Designing an antibody against a Brevundimonas DUF6916 protein

This site on a DUF6916 family protein from Brevundimonas mixes small nonpolar side chains with charged and polar ones across helices, strands and loops. An antibody Fv must cover the greasy patches while giving any polar group it buries a partner to replace water. All structures and binding changes here are computed predictions, not measurements.

Target: MKLLAIQDFAAARNQTFDLTMGADTSMPLTLVEVKSLSPTLAPGTMRAPFSLMFRSQSAVVLPQKIYGLRNAVMGALQVFLVPVARDREGIVYQAVFN

Starting design: VH: EVQLQQSGPELVQPGASVKISCKTSGYTFGSHTTHWVKQSHGKSLEWIGGIEAFNGIKSYKQSFKDKATLTVDKSSSTAYMELNSLTSEDSAVYYCATSDFLYWGQGTLVTVSA VL: DILLTQSPAILSVSPGERVSFSCRASQSIDVHLHWFQQRINGSPRLLIEYVTVRVSGIPSRFSGSGSGTDFTLTINSVESEDIADYYCQQTYSKPYTFGSGTKLEIK

Numbering runs sequentially along each chain rather than by an antibody scheme. Binder residues are marked heavy or light; unmarked residues are the target's. Each candidate is made from the reference, the best design so far, and compared with it.

1. Heavy Gly30→Ile and heavy Ser31→Ala alter CDR-H1, where the glycine grazes Ala85 and the serine rests on Val92. Taken together, the swaps appear to favor predicted binding, and this becomes the reference. The isoleucine covers Ala85, Arg86, Asp87 and Val92, the alanine meets Met53, and heavy His32 gains a hydrogen bond to the Val32 backbone. Added nonpolar burial probably helps, though neither swap is isolated.

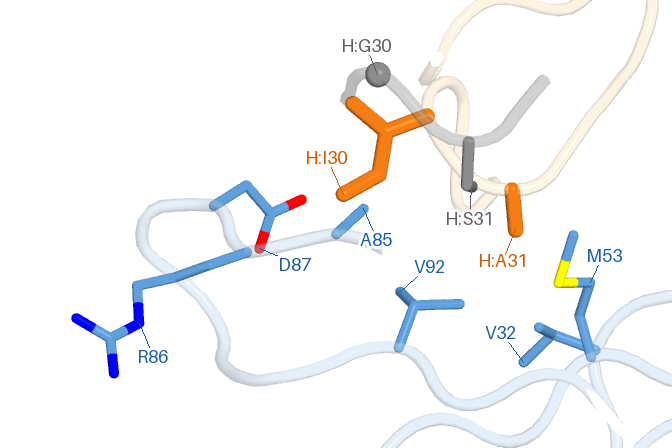
Heavy Gly30→Ile and Ser31→Ala near Met53, Ala85 and Val92, with old side chains gray, new ones orange and target residues blue. Here and below, any dashes link polar atoms that lie close in one sampled model; the description keeps to bonds found in a majority of the models.

2. Heavy Ile30→Gly and heavy Asp100→Tyr join light Ser28→His and light Tyr50→Gln. Besides the new isoleucine, these replace a CDR-H3 salt bridge to Arg13, a faint Gly44 contact, and a CDR-L2 ring lying on Ile6, Gln7 and Ala10. The set badly hurts modelled binding. No reliable pose emerges, so lost packing is only a plausible cause.

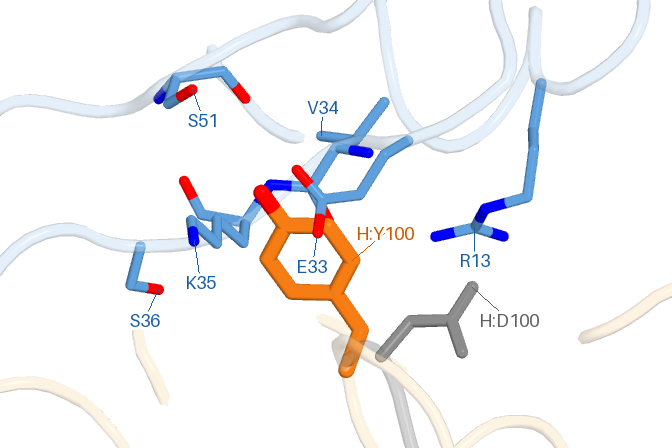
Heavy Asp100→Tyr, overlaid on the reference pose near Arg13, Glu33 and Lys35.

3. Light Glu49→Arg changes a framework residue that touches Ala10 and pairs with Arg13. Light Tyr92→Phe changes a CDR-L3 ring that contacts Pro39, Pro43, Gly44 and Ala48 and hydrogen-bonds to the Gly44 and Met46 backbones. Predicted affinity turns out far lower. The complex cannot be placed with confidence, but an arginine facing Arg13 would plausibly be repelled.

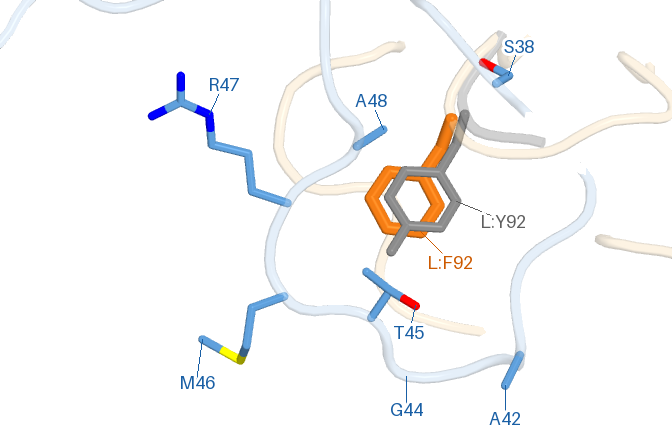
Light Tyr92→Phe beside Gly44, Met46 and Ala48.

4. Light Tyr92→Phe now accompanies light Thr91→Val, replacing a threonine hydrogen-bonded to Ser36. Against the target, the pair makes for an essentially unchanged predicted binder, and the reference stays. The valine only brushes Ser36, while the phenylalanine keeps Pro39 and Ala48. Both hydroxyls seem dispensable, which casts suspicion on light Glu49→Arg in candidate 3.

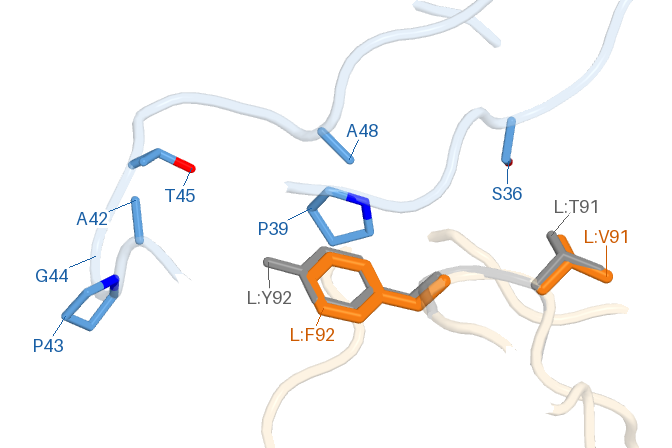
Light Tyr92→Phe and Thr91→Val near Ser36, Pro39 and Ala48.

5. Heavy Thr28→Phe enlarges a CDR-H1 residue touching Val32, and light Tyr92→Val removes the ring against Pro39 and Ala48. Together they appear to disfavor computed binding. The phenylalanine reaches Arg55, Glu89, Gly90 and Val92, but the valine merely skims the target. Losing the ring may outweigh the added packing.

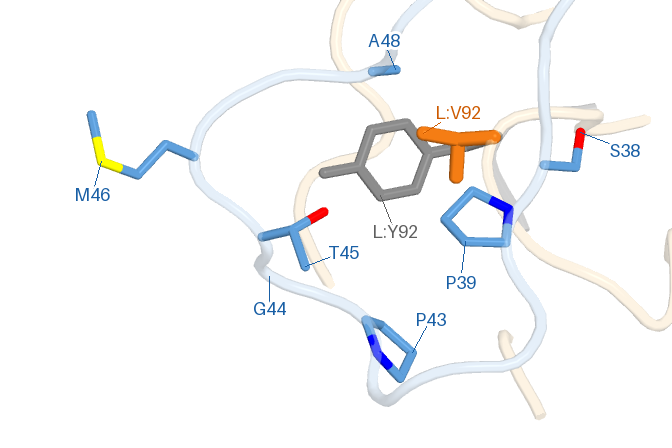
Light Tyr92→Val beside Pro39, Pro43 and Ala48.

6. Light Ser28→Asn changes the CDR-L1 residue grazing Gly44, and light Tyr50→Ile replaces the ring on Ile6, Gln7 and Ala10. When evaluated, the pair hurts predicted binding. The asparagine finds no lasting partner and the isoleucine misses Ala10, suggesting that it covers this helix less well.

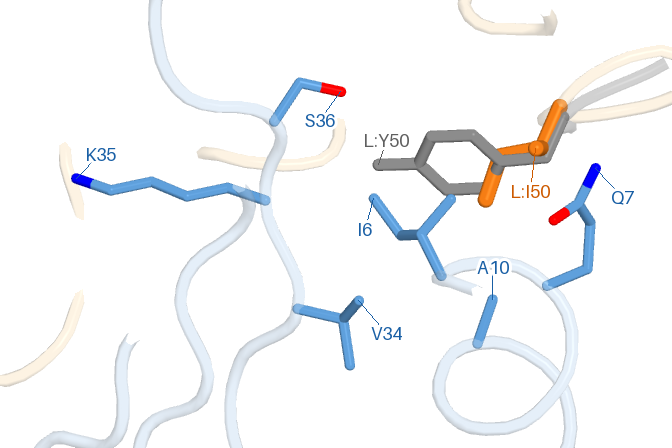
Light Tyr50→Ile beside Ile6, Gln7 and Ala10.

7. Heavy Phe54→Tyr and light His32→Ser join light Thr91→Val and light Tyr92→Phe from candidate 4. The old CDR-H2 phenylalanine contacts Met53, Val84 and Ala85; the CDR-L1 histidine touches Ile6 and Ala48 and hydrogen-bonds to Ser36. Modelled affinity turns out higher, and all four swaps enter the reference. Heavy Tyr54 keeps the same partners, the serine still bonds to Ser36, and light Tyr50 gains a bond to the Ser36 backbone. Perhaps the smaller serine lets its neighbors settle closer.

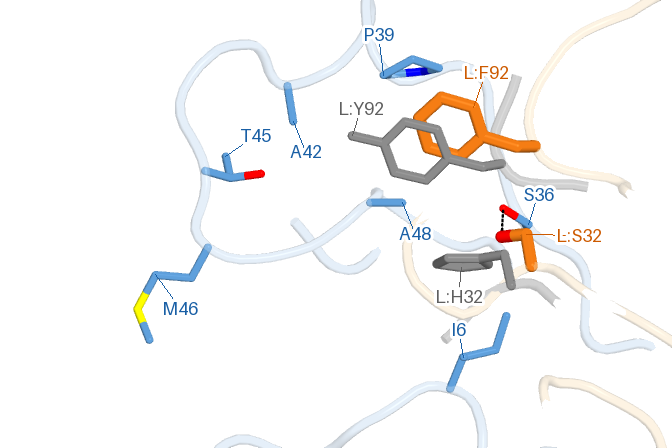
Light Tyr92→Phe and His32→Ser near Ile6, Ser36, Pro39 and Ala48.

8. Heavy Ala31→His and heavy Tyr54→Ile change residues flanking Met53, while light Ser32→Leu and light Glu49→Gln change the partners of Ser36 and Arg13. The combination makes for a much worse predicted binder. With no trustworthy pose, crowding at the small positions and loss of the salt bridge remain guesses.

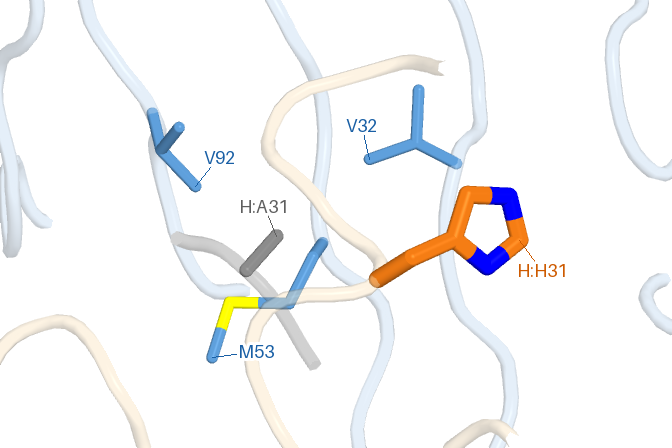
Heavy Ala31→His, overlaid on the reference pose near Val32, Met53 and Val92.

9. Heavy Asp100→Pro replaces an aspartate paired with Arg13, and light Lys94→Glu reverses a CDR-L3 charge with no stable target contact. Jointly they appear to favor predicted binding, and both are carried forward. The proline only grazes Arg13, Val34 and Lys35, and the glutamate stays unengaged, but heavy Ile30 regains contact with Arg86, Asp87 and Val92. Local contacts do not explain the gain; loop stiffening or overall charge might.

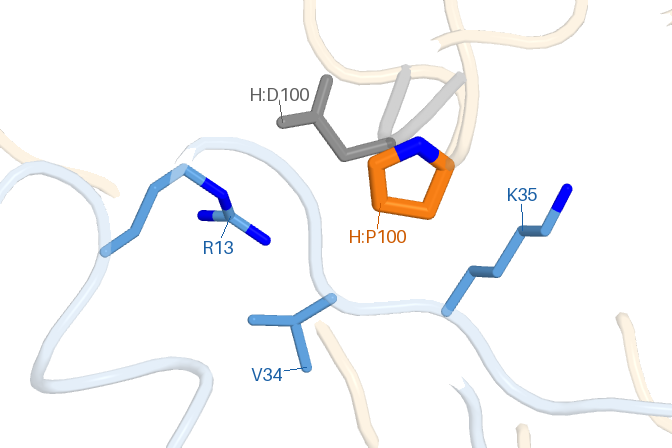
Heavy Asp100→Pro beside Arg13, Val34 and Lys35.

10. Heavy Thr28→Glu and heavy His32→Asn change residues lying on Val32, heavy Pro100→Asp restores the acid near Arg13, and light Phe92→Trp enlarges the ring on Pro39. These swaps sharply hurt computed binding. Salt bridges form to Arg55 and Arg13 and the tryptophan keeps the ring's partners, but the Val32 backbone bond and much of heavy Ile30's packing disappear. The ion pairs seemingly cannot compensate.

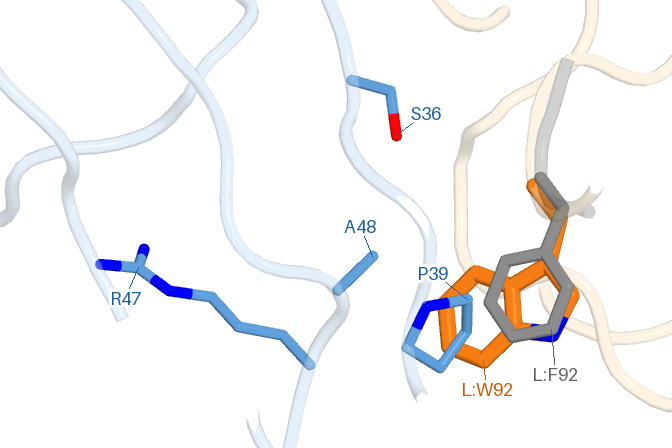
Light Phe92→Trp beside Pro39, Arg47 and Ala48.

11. Heavy Ile30→Ser, heavy Leu102→Phe, light Ser32→Ala and light Phe92→Thr alter contacts with the Ala85 patch, Arg13, Ser36 and Pro39, respectively. Predicted affinity comes out far lower. The serine bonds to Asp87, the phenylalanine keeps Arg13, the alanine loses the Ser36 bond, and the threonine makes a backbone bond to Ser38. Trading nonpolar coverage for polar contacts is probably costly.

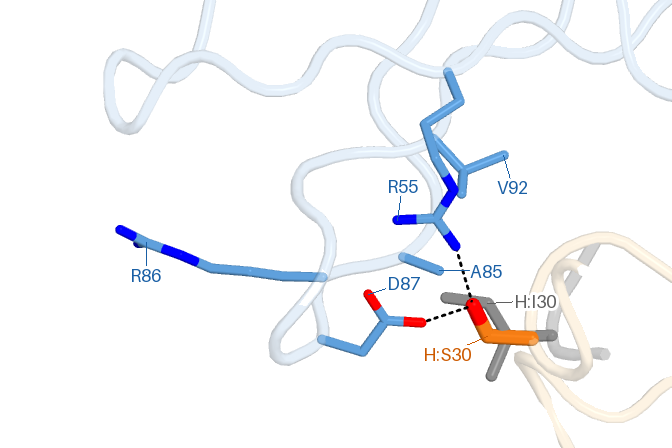
Heavy Ile30→Ser near Ala85, Arg86, Asp87 and Val92.

12. Heavy Tyr54→Leu replaces a ring on Val84 and Ala85, and light Asp30→Ile a residue contacting Arg47 and Ala48. Light Glu49→Leu and light Tyr50→His change the partners of Arg13 and the Ile6 helix. The result is a far worse modelled binder. No dependable pose is found, so blame cannot be apportioned.

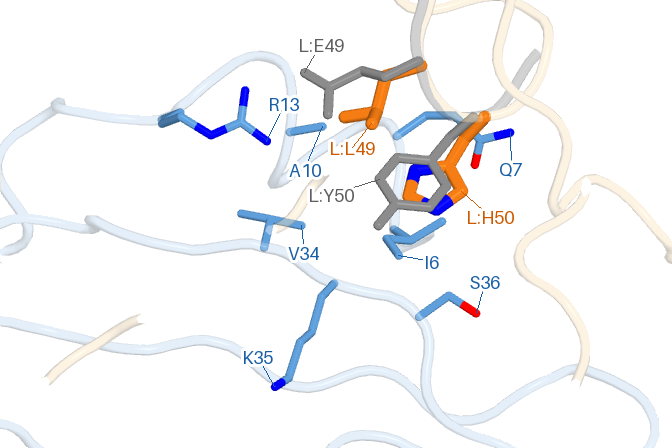
Light Tyr50→His and Glu49→Leu, overlaid on the reference pose near Ile6, Gln7 and Arg13.

13. Heavy Tyr54→Phe and light Phe92→Tyr revert the rings on Val84 and Pro39. Taken together, they appear roughly neutral for predicted binding, and the reference stays. Both rings keep their partners and heavy Phe54 adds Met53, while heavy Ile30 loses some packing. The hydroxyls seem to matter little, indirectly pointing to light His32→Ser as the useful swap in candidate 7.

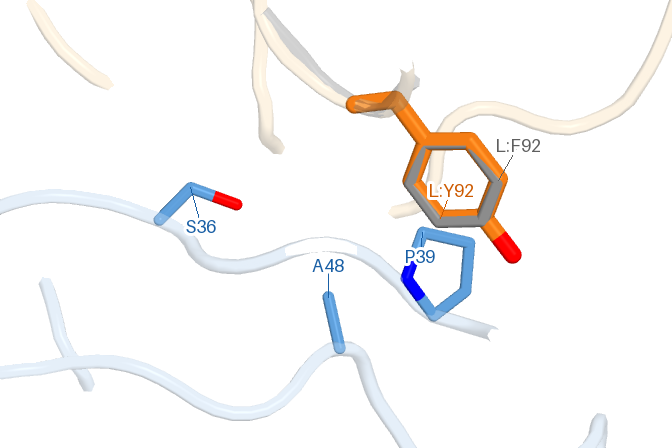
Light Phe92→Tyr beside Ser36, Pro39 and Ala48.

14. Heavy Ser99→Gly removes a CDR-H3 hydroxyl bonded to Glu33, while light Tyr50→Arg, light Val91→Thr and light Phe92→Ser change residues meeting Ile6, Ser36 and Pro39. The set greatly hurts expected binding. The pose is uncertain, though losing both aromatic rings is a reasonable suspect.

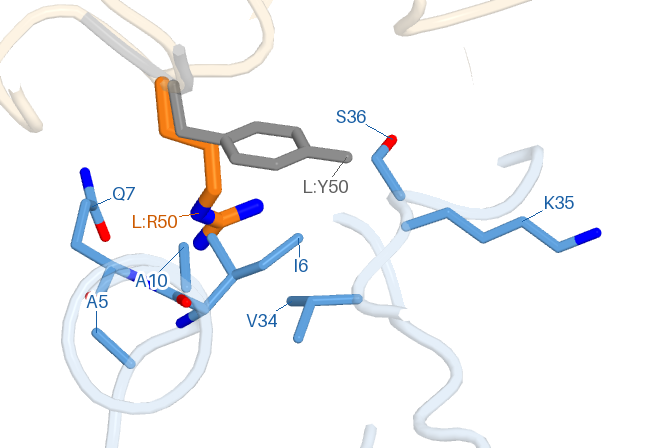
Light Tyr50→Arg, overlaid on the reference pose near Ile6, Gln7 and Ser36.

15. Heavy Ile30→His changes the residue covering the Ala85 patch. Light Tyr50→Met replaces a ring that now touches Ile6, Gln7, Lys35 and Ser36 and hydrogen-bonds to the Val34 and Ser36 backbones. Computed affinity turns out much lower. The histidine keeps only Asp87, and the methionine only Ile6 and a backbone bond to Gln7. Both losses probably contribute.

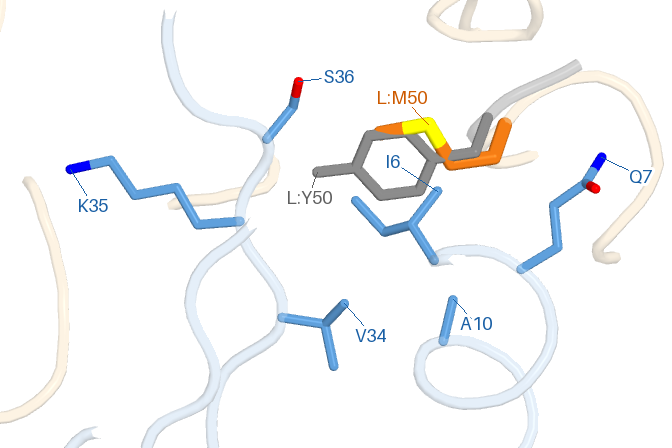
Light Tyr50→Met near Ile6, Gln7, Val34 and Ser36.

16. Light Ser32→Gly and light Tyr50→Arg both replace hydrogen-bond partners of Ser36. They make for a far weaker predicted binder. The glycine has no persistent contact, and the arginine holds Ile6 and Gln7 but releases the strand from Val34 to Ser36. A flexible chain apparently cannot bridge helix and strand as tyrosine does.

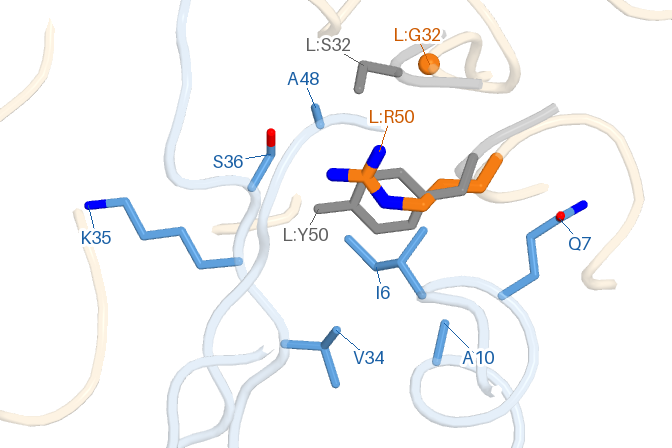
Light Tyr50→Arg and Ser32→Gly near Ile6, Val34 and Ser36.

17. Heavy Ala31→Tyr, heavy Ser99→Thr and heavy Leu102→Glu change contacts with Met53, Glu33 and Arg13, and light Tyr50→Leu replaces the bridging ring. Together they appear to strongly disfavor predicted binding. The glutamate pairs with Arg13, but the threonine loses the Glu33 hydrogen bond and the leucine misses the strand. Heavy Tyr31 reaches Val32, Arg55 and Val92, possibly displacing heavy Ile30, which loses most of its packing.

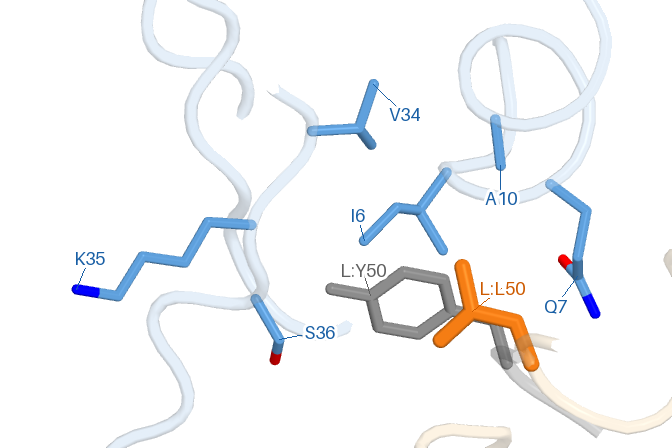
Light Tyr50→Leu near Ile6, Gln7, Lys35 and Ser36.

The best design overall is candidate 9, predicted to bind far better than the start, with a confidently modelled interface. It carries heavy Gly30→Ile, Ser31→Ala, Phe54→Tyr and Asp100→Pro, and light His32→Ser, Thr91→Val, Tyr92→Phe and Lys94→Glu.

Final design: VH: EVQLQQSGPELVQPGASVKISCKTSGYTFIAHTTHWVKQSHGKSLEWIGGIEAYNGIKSYKQSFKDKATLTVDKSSSTAYMELNSLTSEDSAVYYCATSPFLYWGQGTLVTVSA VL: DILLTQSPAILSVSPGERVSFSCRASQSIDVSLHWFQQRINGSPRLLIEYVTVRVSGIPSRFSGSGSGTDFTLTINSVESEDIADYYCQQVFSEPYTFGSGTKLEIK

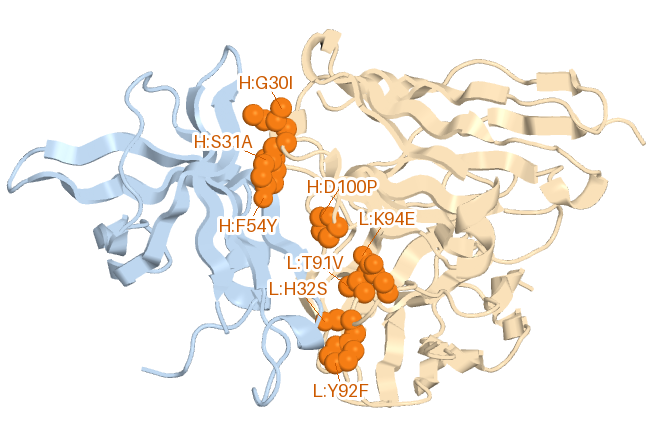
The final complex, with the target pale blue, the binder pale orange and side chains that differ from the start as orange spheres.

Because swaps always come in groups, preferences at single positions are inferences. On the light chain, the predictions favor Tyr50 spanning the target's Ile6 helix and Ser36 strand; every candidate replacing it fares worse. They also favor an acid at light 49 facing Arg13, a small hydrogen-bonding residue at light 32 for Ser36, and phenylalanine or tyrosine at light 92 against Pro39 and Ala48.

On the other chain, they favor a branched nonpolar residue at heavy 30 over Ala85 and Val92, a small neighbor at heavy 31, and an aromatic ring at heavy 54 on Val84. Heavy His32 and heavy Ser99 supply hydrogen bonds to the Val32 backbone and Glu33, while heavy 100 accepts proline in place of a salt bridge. The predictions argue against removing the rings, enlarging the small positions, placing positive charge beside Arg13, or giving up packing and backbone hydrogen bonds for extra ion pairs.